A lone tryptophan, set in a strand among hydrophobic and charged neighbours, marked the site on the bacterial small ribosomal subunit protein bS6 against which an antibody Fv was designed. All structures and binding changes described here were computed, and none was confirmed by measurement.

Target sequence: MAKVTANYEVVYIVDPAQGEESIAAMVAKFKALAEQHGSAVEVEEWGARKLAYPINYKNDGYYVLMTFTSGPEFPKELDRVLGITEGVMRSMIVCKGE

Starting Fv: VH: QVQLVQSGAEVKKPGASVKVSCKASGYTFTDYAMNWVRQATGQGLEWMGWMDPENGKTGYAQKFQGRVTMTRNTSISTAYMELSSLRSEDTAVYYCARDSYPNVIVGLFSFAVWGQGTTVTVSS VL: QSVLTQPPSVSAAPGQKVTISCSGSSSNSGSFIVYWYQQLPGTAPKLLIYSNKNRPSGIPDRFSGSKSGTSATLGITGLQTGDEADYYCGTDEQTDEVTAVFGGGTKLTVL

The predicted pose of the binder on its target:
């Protein structure tokens, strides 16, 4: 049986203190991961933006949007990997529907 | 189905206060910020503030600082907006609106779900 | 405070294409991220476009969004009489506190 696929969106927020090279490497890493497990992967870097309130005494984050199509298990794995990646302050995955 | 259902229309005199309720259903109430937006007759939309139902934190538009209080009762999934010292220019439709994204900290204020609106009329 | 500038009105005939502009100020500290709302007469606003170009479920693809710098555009093709509404853009103000801001709105008339 083919797995049901859906369109997903992740917004993840990286600590800007990681530096430009580290952030670029993270973005490339997560894009490659999505390409490995899904399709239609697009990345939009929103850059430095203020948080609604501070995380760990930080007022800014580097925001990245990634959209992709996958089965339901990849978003769970992506959430796990983002959650254990040093420098990722927050991540949120939303199912956009079919 | 995600829904926001607001309390009924109010008629108030200048100097009074009004408290509008917004009952949420169809989602985890504490996961998303609740926003309040008003619209005077023939006018545009005006954002009033956000409230995080998880912890009760708020951020108010400067124009409403000192007059607005946004609260919630998580046991009944209901948000409240109270506006005090009412003036005739506060006559408007007041909407509650839920963010598109969970986690208020993100600060991305797109409003995926709106209540039906509550008309507040302030007249002598 | 930041201002989102929209034309006060636009009009077009059924079946035509219309665009609605939304211009922000240079005071935004991050990327300009735009949301679009439709307000049919006598109803609450409805989200049409979020994160510059994305459509929520149930929004037909004849509605499109685009952004360049601090300017954004809502496009509506195949215009229908039911599209007659007010259209608002919105964004986040990135100053000392993160706040929301709306444009002044654009009334679309379908002739």
């Amino acid at each position: 049986m083919a797995k049901v696929t859906a369109n997903y969106e992740v917004v993840y927020i990286v600590d800007p203190a990681q530096g430009e090279e580290s952030i670029a490497a993270m973005v490339a890493k997560f894009k490659a991961l999505a390409e490995q497990h899904g399709s239609a992967v697009e990345v939009e870097e929103w850059g430095a933006r203020k948080l609604a309130y501070p995380i760990n005494y930080k007022n800014d984050g580097y925001y990245v949007l990634m959209t992709f199509t996958s089965g339901p298990e990849f978003p769970k794995e992506l959430d796990r990997v983002l959650g254990i990646t040093e420098g990722v302050m927050r991540s949120m995955i939303v199912c956009k529907g079919e | 189905q995600v829904q926001l259902v607001q309390s009924g229309a109010e008629v108030k005199k200048p100097g009074a206060s009004v408290k509008v309720s917004c009952k949420a259903s169809g989602y985890t109430f504490t996961d998303y910020a609740m926003n309040w937006v008003r619209q005077a007759t023939g006018q545009g939309l005006e954002w009033m503030g956000w409230m995080d139902p998880e912890n009760g934190k708020t951020g108010y538009a400067q124009k409403f600082q000192g007059r607005v209080t946004m609260t919630r009762n998580t046991s009944i999934s209901t948000a409240y907006m109270e506006l005090s010292s009412l003036r005739s220019e506060d006559t408007a439709v007041y909407y509650c609106a839920r963010d598109s994204y969970p986690n208020v900290i993100v600060g991305l204020f797109s409003f995926a779900v709106w209540g039906q609106g509550t008309t507040v009329t302030v007249s002598s | 405070q930041s201002v989102l500038t929209q034309p006060p009105s636009v009009s077009a005939a059924p079946g035509q294409k219309v665009t609605i502009s939304c211009s922000g100020s240079s005071s935004n500290s991050g990327s300009f991220i735009v949301y679009w709302y439709q307000q049919l007469p006598g109803t609450a606003p409805k989200l049409l476009i979020y994160s510059n170009k994305n459509r929520p479920s149930g929004i037909p693809d004849r509605f499109s969004g685009s952004k360049s710098g601090t300017s954004a555009t809502l496009g509506i093709t195949g215009l229908q009489t039911g599209d007659e509404a007010d259209y608002y853009c919105g964004t986040d103000e990135q100053t000392d506190e993160v706040t929301a801001v709306f444009g002044g709105g654009t009334k679309l008339t379908v002739l």

Numbering runs sequentially along each chain. Antibody residues are marked heavy-chain or light-chain, and unmarked residues belong to the target. In the starting model, both antibody chains surrounded the tryptophan, W46, while CDR-H3 covered V11, I13 and M92 and met the loop containing A52 and Y53. Each candidate was built from and compared with the reference, the best design up to that point.

The first candidate carried light-chain V98F, which was predicted to be neutral for binding. The CDR-L3 valine had rested against K50 and A52. Phenylalanine added L51, and light-chain D96 formed a salt bridge with K50. Broader contact with this loop brought no evident advantage, so the starting design remained the reference.

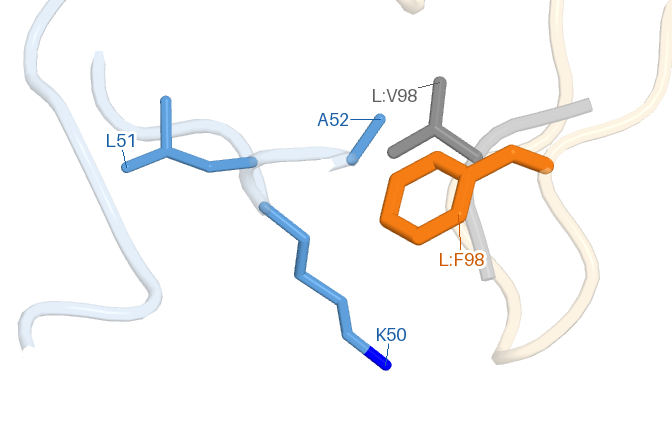
Light-chain V98F is shown with the old side chain in gray, the new one in orange, and target residues K50, L51 and A52 in blue. Dashes in these pictures mark polar contacts in a single prediction; some don't hold up in repeat predictions, and the text doesn't count them.

The modelled complex suggested that light-chain Y50W left binding about the same. This framework tyrosine had both touched E9 and hydrogen-bonded to it. Tryptophan lost the bond but spread from E9 to V94 and K96, perhaps an even exchange of polar contact for surface. Tyrosine was retained.

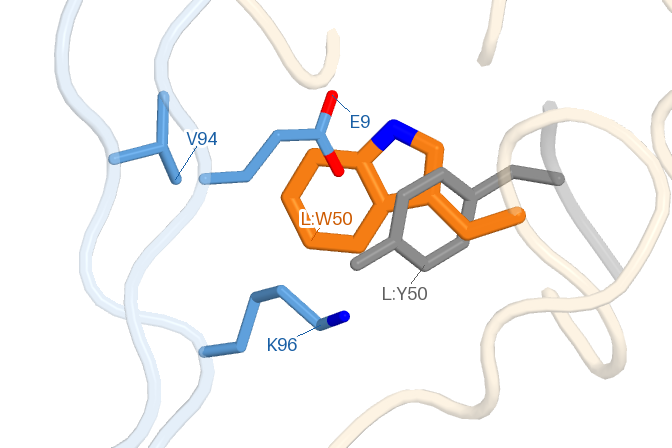
Light-chain Y50W is shown with target residues E9, V94 and K96.

Carrying heavy-chain L108R, the antibody was expected to attach about as firmly as the reference. Arginine kept the CDR-H3 leucine's contacts with W46 and Y63 and bonded to the backbone of K50, but brought its positive charge near R49. Heavy-chain I105 also lost its backbone bond to A52. Gains and costs may have cancelled, and leucine stayed.

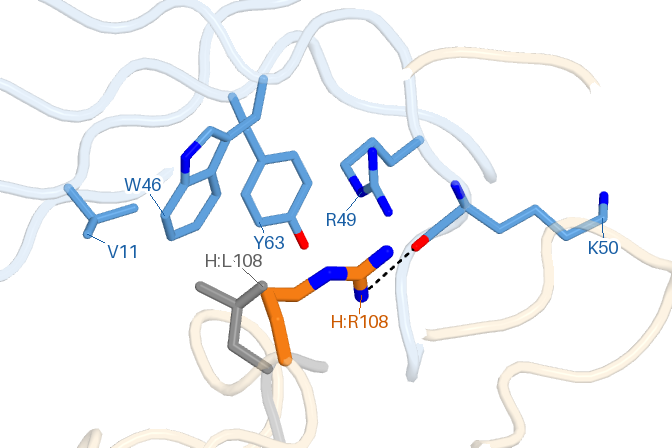
Heavy-chain L108R appears among target residues V11, W46, R49, K50 and Y63.

Light-chain S51D left the predicted hold much as it was. Like serine, aspartate at this CDR-L2 position lay against W46. It also placed a negative charge near E9, with no apparent net penalty, while heavy-chain Y101 picked up contact with V94. The replacement was not adopted.

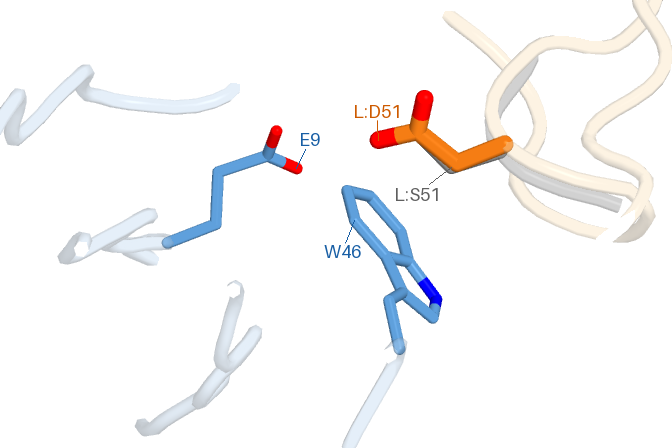
Light-chain S51D is drawn beside target residues E9 and W46.

For heavy-chain N55F, the computed verdict was neutral. The CDR-H2 asparagine had only grazed Y53, and phenylalanine found no lasting contact. A larger hydrophobic group presumably offered little without a surface to cover, and the reference stood.

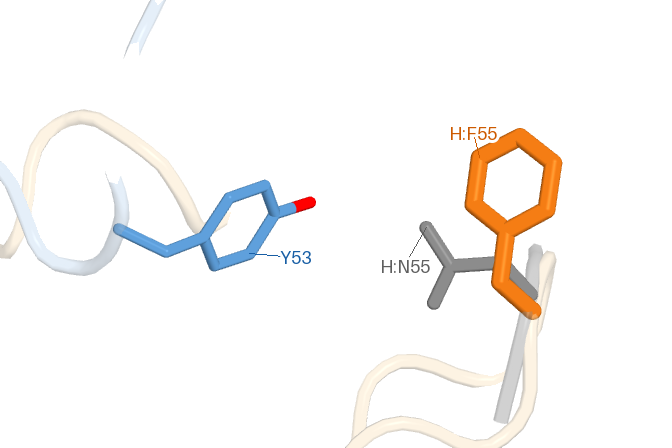
Heavy-chain N55F is shown with target residue Y53.

Heavy-chain I105F and heavy-chain A112G together made little difference to modelled binding. Isoleucine had contacted Y53 and I55 and shared a backbone hydrogen bond with A52. Phenylalanine lay instead against V11, I13, R90, S91 and M92, and neighbouring CDR-H3 contacts shifted. Heavy-chain position 112 made no stable contact in either form. The loop seemed to have found a comparable arrangement, and neither replacement was kept.

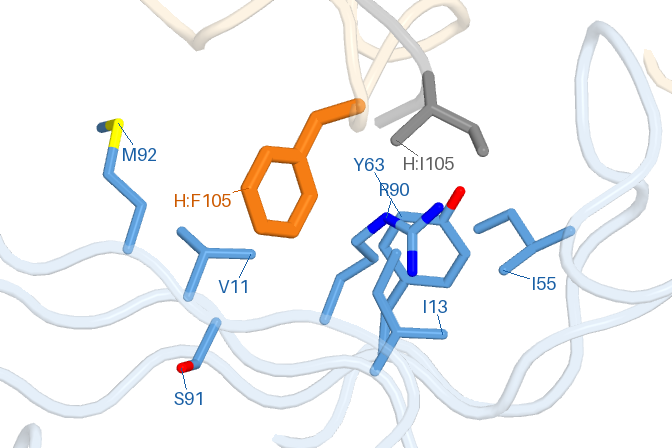
Heavy-chain I105F appears with target residues V11, I13, I55, Y63, R90, S91 and M92.

With light-chain S51F, the antibody was predicted to attach more firmly. Serine had touched only W46, whereas phenylalanine spanned V11, W46 and L65. Heavy-chain Y101 again reached V94, although that had also happened with the neutral aspartate. Covering the hydrophobic patch was therefore the likelier benefit, apparently outweighing a lost hydrogen bond between light-chain N52 and E44. This candidate became the reference.

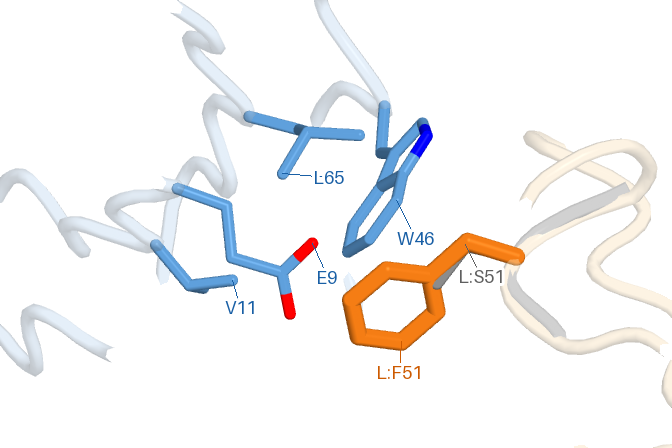
Light-chain S51F is shown with target residues E9, V11, W46 and L65.

Heavy-chain V106D left the computed hold about equal to that of the new reference. Aspartate gave up valine's packing against I13 and M92, kept the backbone bond to Y63, and formed a salt bridge with R90. The charge pair may have repaid the lost hydrophobic contact, but valine was retained.

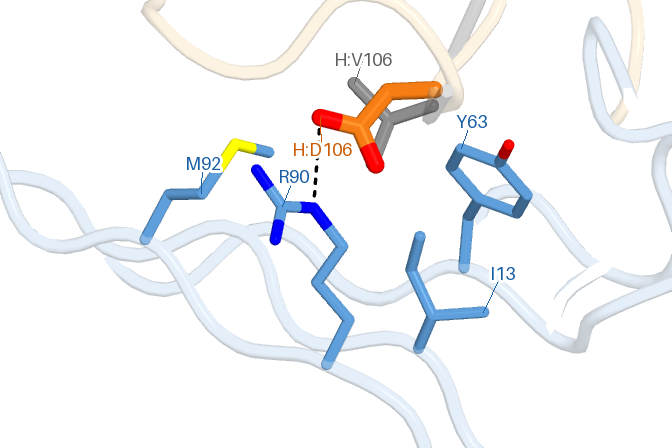
Heavy-chain V106D is drawn with target residues I13, Y63, R90 and M92.

The neighbouring replacement, heavy-chain I105D, was predicted to be neutral. Aspartate preserved the backbone bond to A52 and the contacts with Y53 and I55, and formed a salt bridge with R90, which isoleucine had simply touched. The cost of stripping water from a charge may have absorbed any gain. The reference was unchanged.

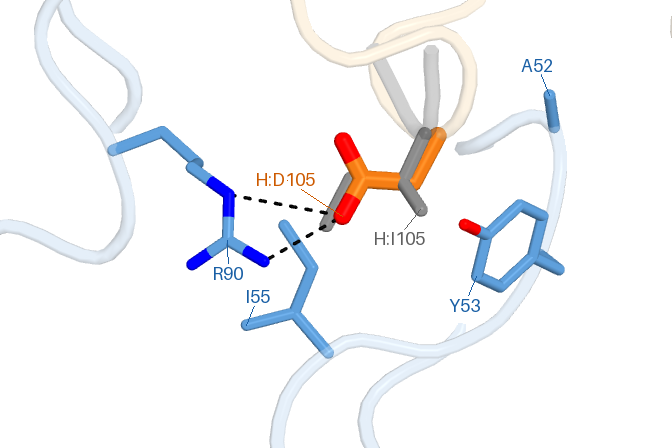
Heavy-chain I105D appears with target residues A52, Y53, I55 and R90.

Modelling suggested that light-chain S31Y tightened binding. The CDR-L1 serine had contacted W46 and bonded through its backbone to R49. Tyrosine did both and also reached E44, packing against it and forming a hydrogen bond. Its longer reach and hydroxyl plausibly suited an acid lying beside an aromatic residue. It joined light-chain F51 in the reference.

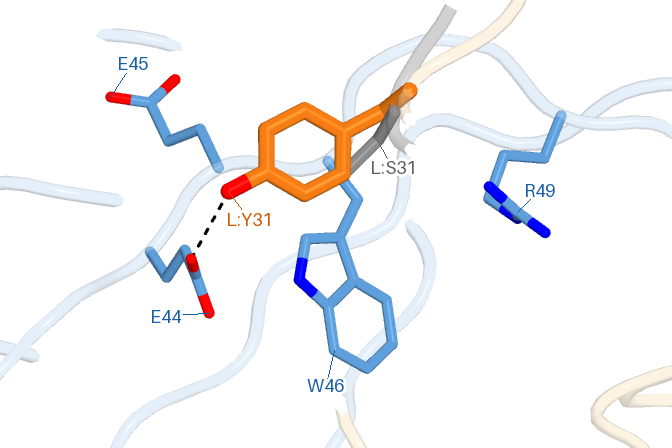
Light-chain S31Y is shown with target residues E44, E45, W46 and R49.

Carrying heavy-chain V106A and light-chain Y31W, the next candidate was expected to attach less firmly. Alanine lost valine's packing against I13 and Y63. Tryptophan stayed on W46 and bonded to the E45 backbone, but gave up tyrosine's interactions with E44 and R49. The salt bridge from light-chain K53 to E42 also disappeared. Either replacement could have been responsible, and both were discarded.

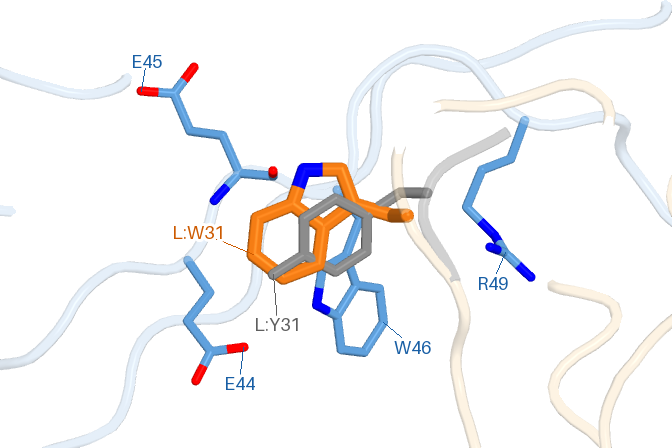
Light-chain Y31W is drawn with target residues E44, E45, W46 and R49.

Heavy-chain Y101K with light-chain Q94E left the predicted hold looser. Tyrosine had hydrogen-bonded to E9 and lain across E9, V11, M92 and V94, whereas lysine touched only M92. Glutamate preserved glutamine's contact with R49 and its bond to the K50 backbone. Losing the tyrosine thus seemed the likelier cause, although it was not tested alone. Neither replacement was carried forward.

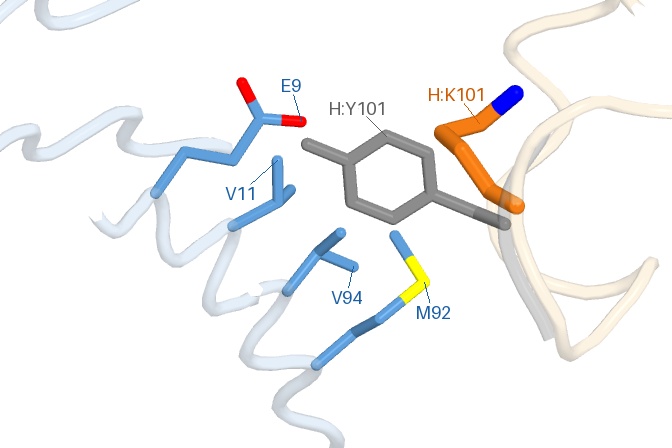
Heavy-chain Y101K appears with target residues E9, V11, M92 and V94.

Light-chain F51L was computed to be strongly destabilizing for binding. Leucine still met W46 and L65 but fell short of V11, and light-chain Y31 no longer packed against E44. Of the four residues tried here, only phenylalanine reached V11, suggesting that size and shape mattered beyond hydrophobicity. These modest contact changes did not fully explain so large a loss. Phenylalanine stayed.

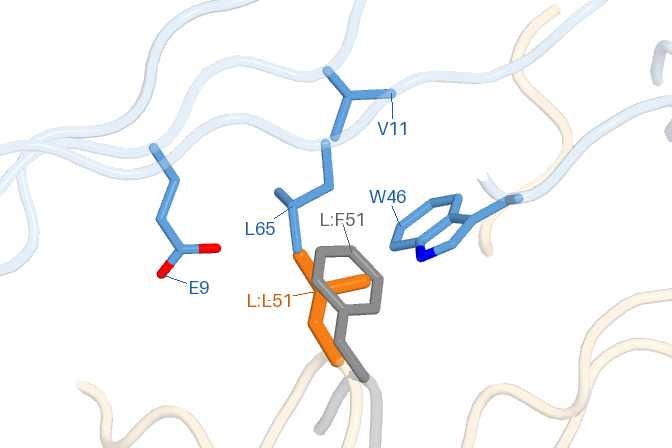
Light-chain F51L is shown with target residues E9, V11, W46 and L65.

The model indicated that light-chain D92F with light-chain Q94I greatly loosened binding. Both new CDR-L3 side chains touched R49, but the salt bridge to it and the hydrogen bond to the K50 backbone were gone. Heavy-chain I105 also lost its bond to A52. This basic stretch probably needed polar partners, though the two effects could not be separated. The pair was rejected.

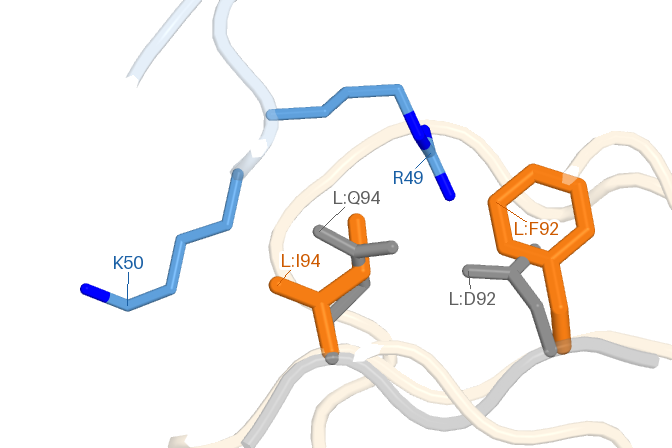
Light-chain D92F and light-chain Q94I are drawn with target residues R49 and K50.

With light-chain N54Y and light-chain D92E, the antibody was predicted to attach more firmly. The CDR-L2 asparagine had scarcely reached the target, whereas tyrosine lay against L65 and T67 and hydrogen-bonded to E44. Glutamate maintained aspartate's salt bridge with R49. Light-chain K53 gained a bridge to E44 as light-chain Y31 lost its packing there, but both shifts had also accompanied poorer candidates. The new tyrosine offered a plausible explanation, although neither replacement was isolated. Both were kept.

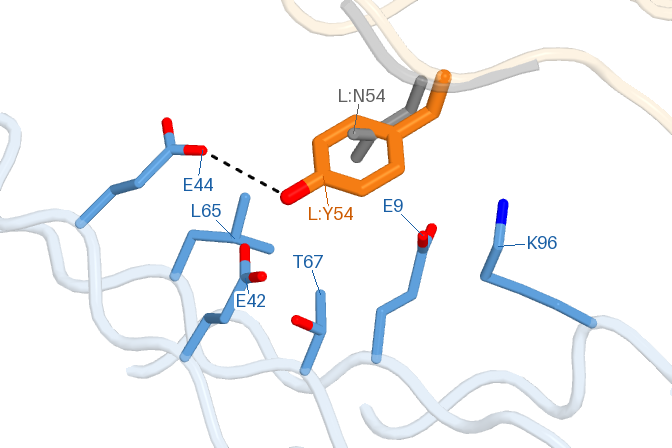
Light-chain N54Y appears with target residues E9, E42, E44, L65, T67 and K96.

This candidate was the best overall, combining light-chain S31Y, S51F, N54Y and D92E with an unchanged heavy chain. Its predicted binding was far better than that of the starting Fv, and its interface was modelled with confidence.

Final Fv: VH: QVQLVQSGAEVKKPGASVKVSCKASGYTFTDYAMNWVRQATGQGLEWMGWMDPENGKTGYAQKFQGRVTMTRNTSISTAYMELSSLRSEDTAVYYCARDSYPNVIVGLFSFAVWGQGTTVTVSS VL: QSVLTQPPSVSAAPGQKVTISCSGSSSNSGYFIVYWYQQLPGTAPKLLIYFNKYRPSGIPDRFSGSKSGTSATLGITGLQTGDEADYYCGTEEQTDEVTAVFGGGTKLTVL

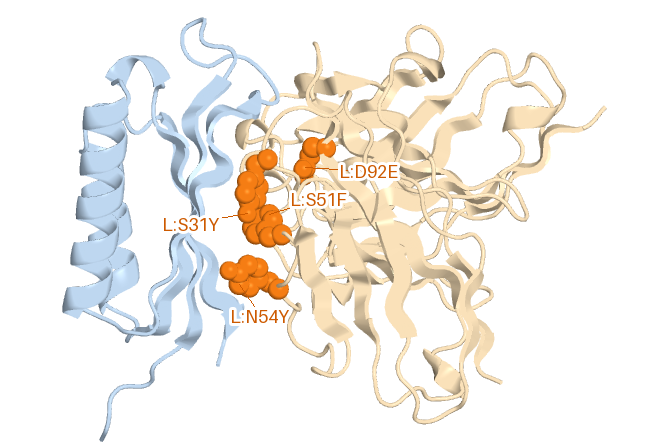
The whole final complex is shown with the target in pale blue, the antibody in pale orange, and side chains that differ from the start as orange spheres.

Taken together, the predictions favored aromatic side chains on the target's strands: light-chain F51 across V11, W46 and L65, light-chain Y31 against W46, and probably light-chain Y54 and heavy-chain Y101, whose hydroxyls suited E44 and E9 respectively. At the basic stretch, they favored an acid at light-chain position 92 facing R49 and a polar residue at light-chain position 94 beside the K50 backbone. Heavy-chain positions 105 and 106 supplied backbone bonds to A52 and Y63, and each tolerated an aspartate paired with R90.

The changes to avoid were exchanging light-chain F51 for leucine and, on the evidence of paired replacements, making light-chain positions 92 and 94 hydrophobic, putting lysine in place of heavy-chain Y101, or shrinking heavy-chain V106 while enlarging light-chain Y31. Extra bulk or an extra salt bridge was often merely neutral. Predicted gains came where a ring replaced a small polar residue and reached more of the strand surface around W46.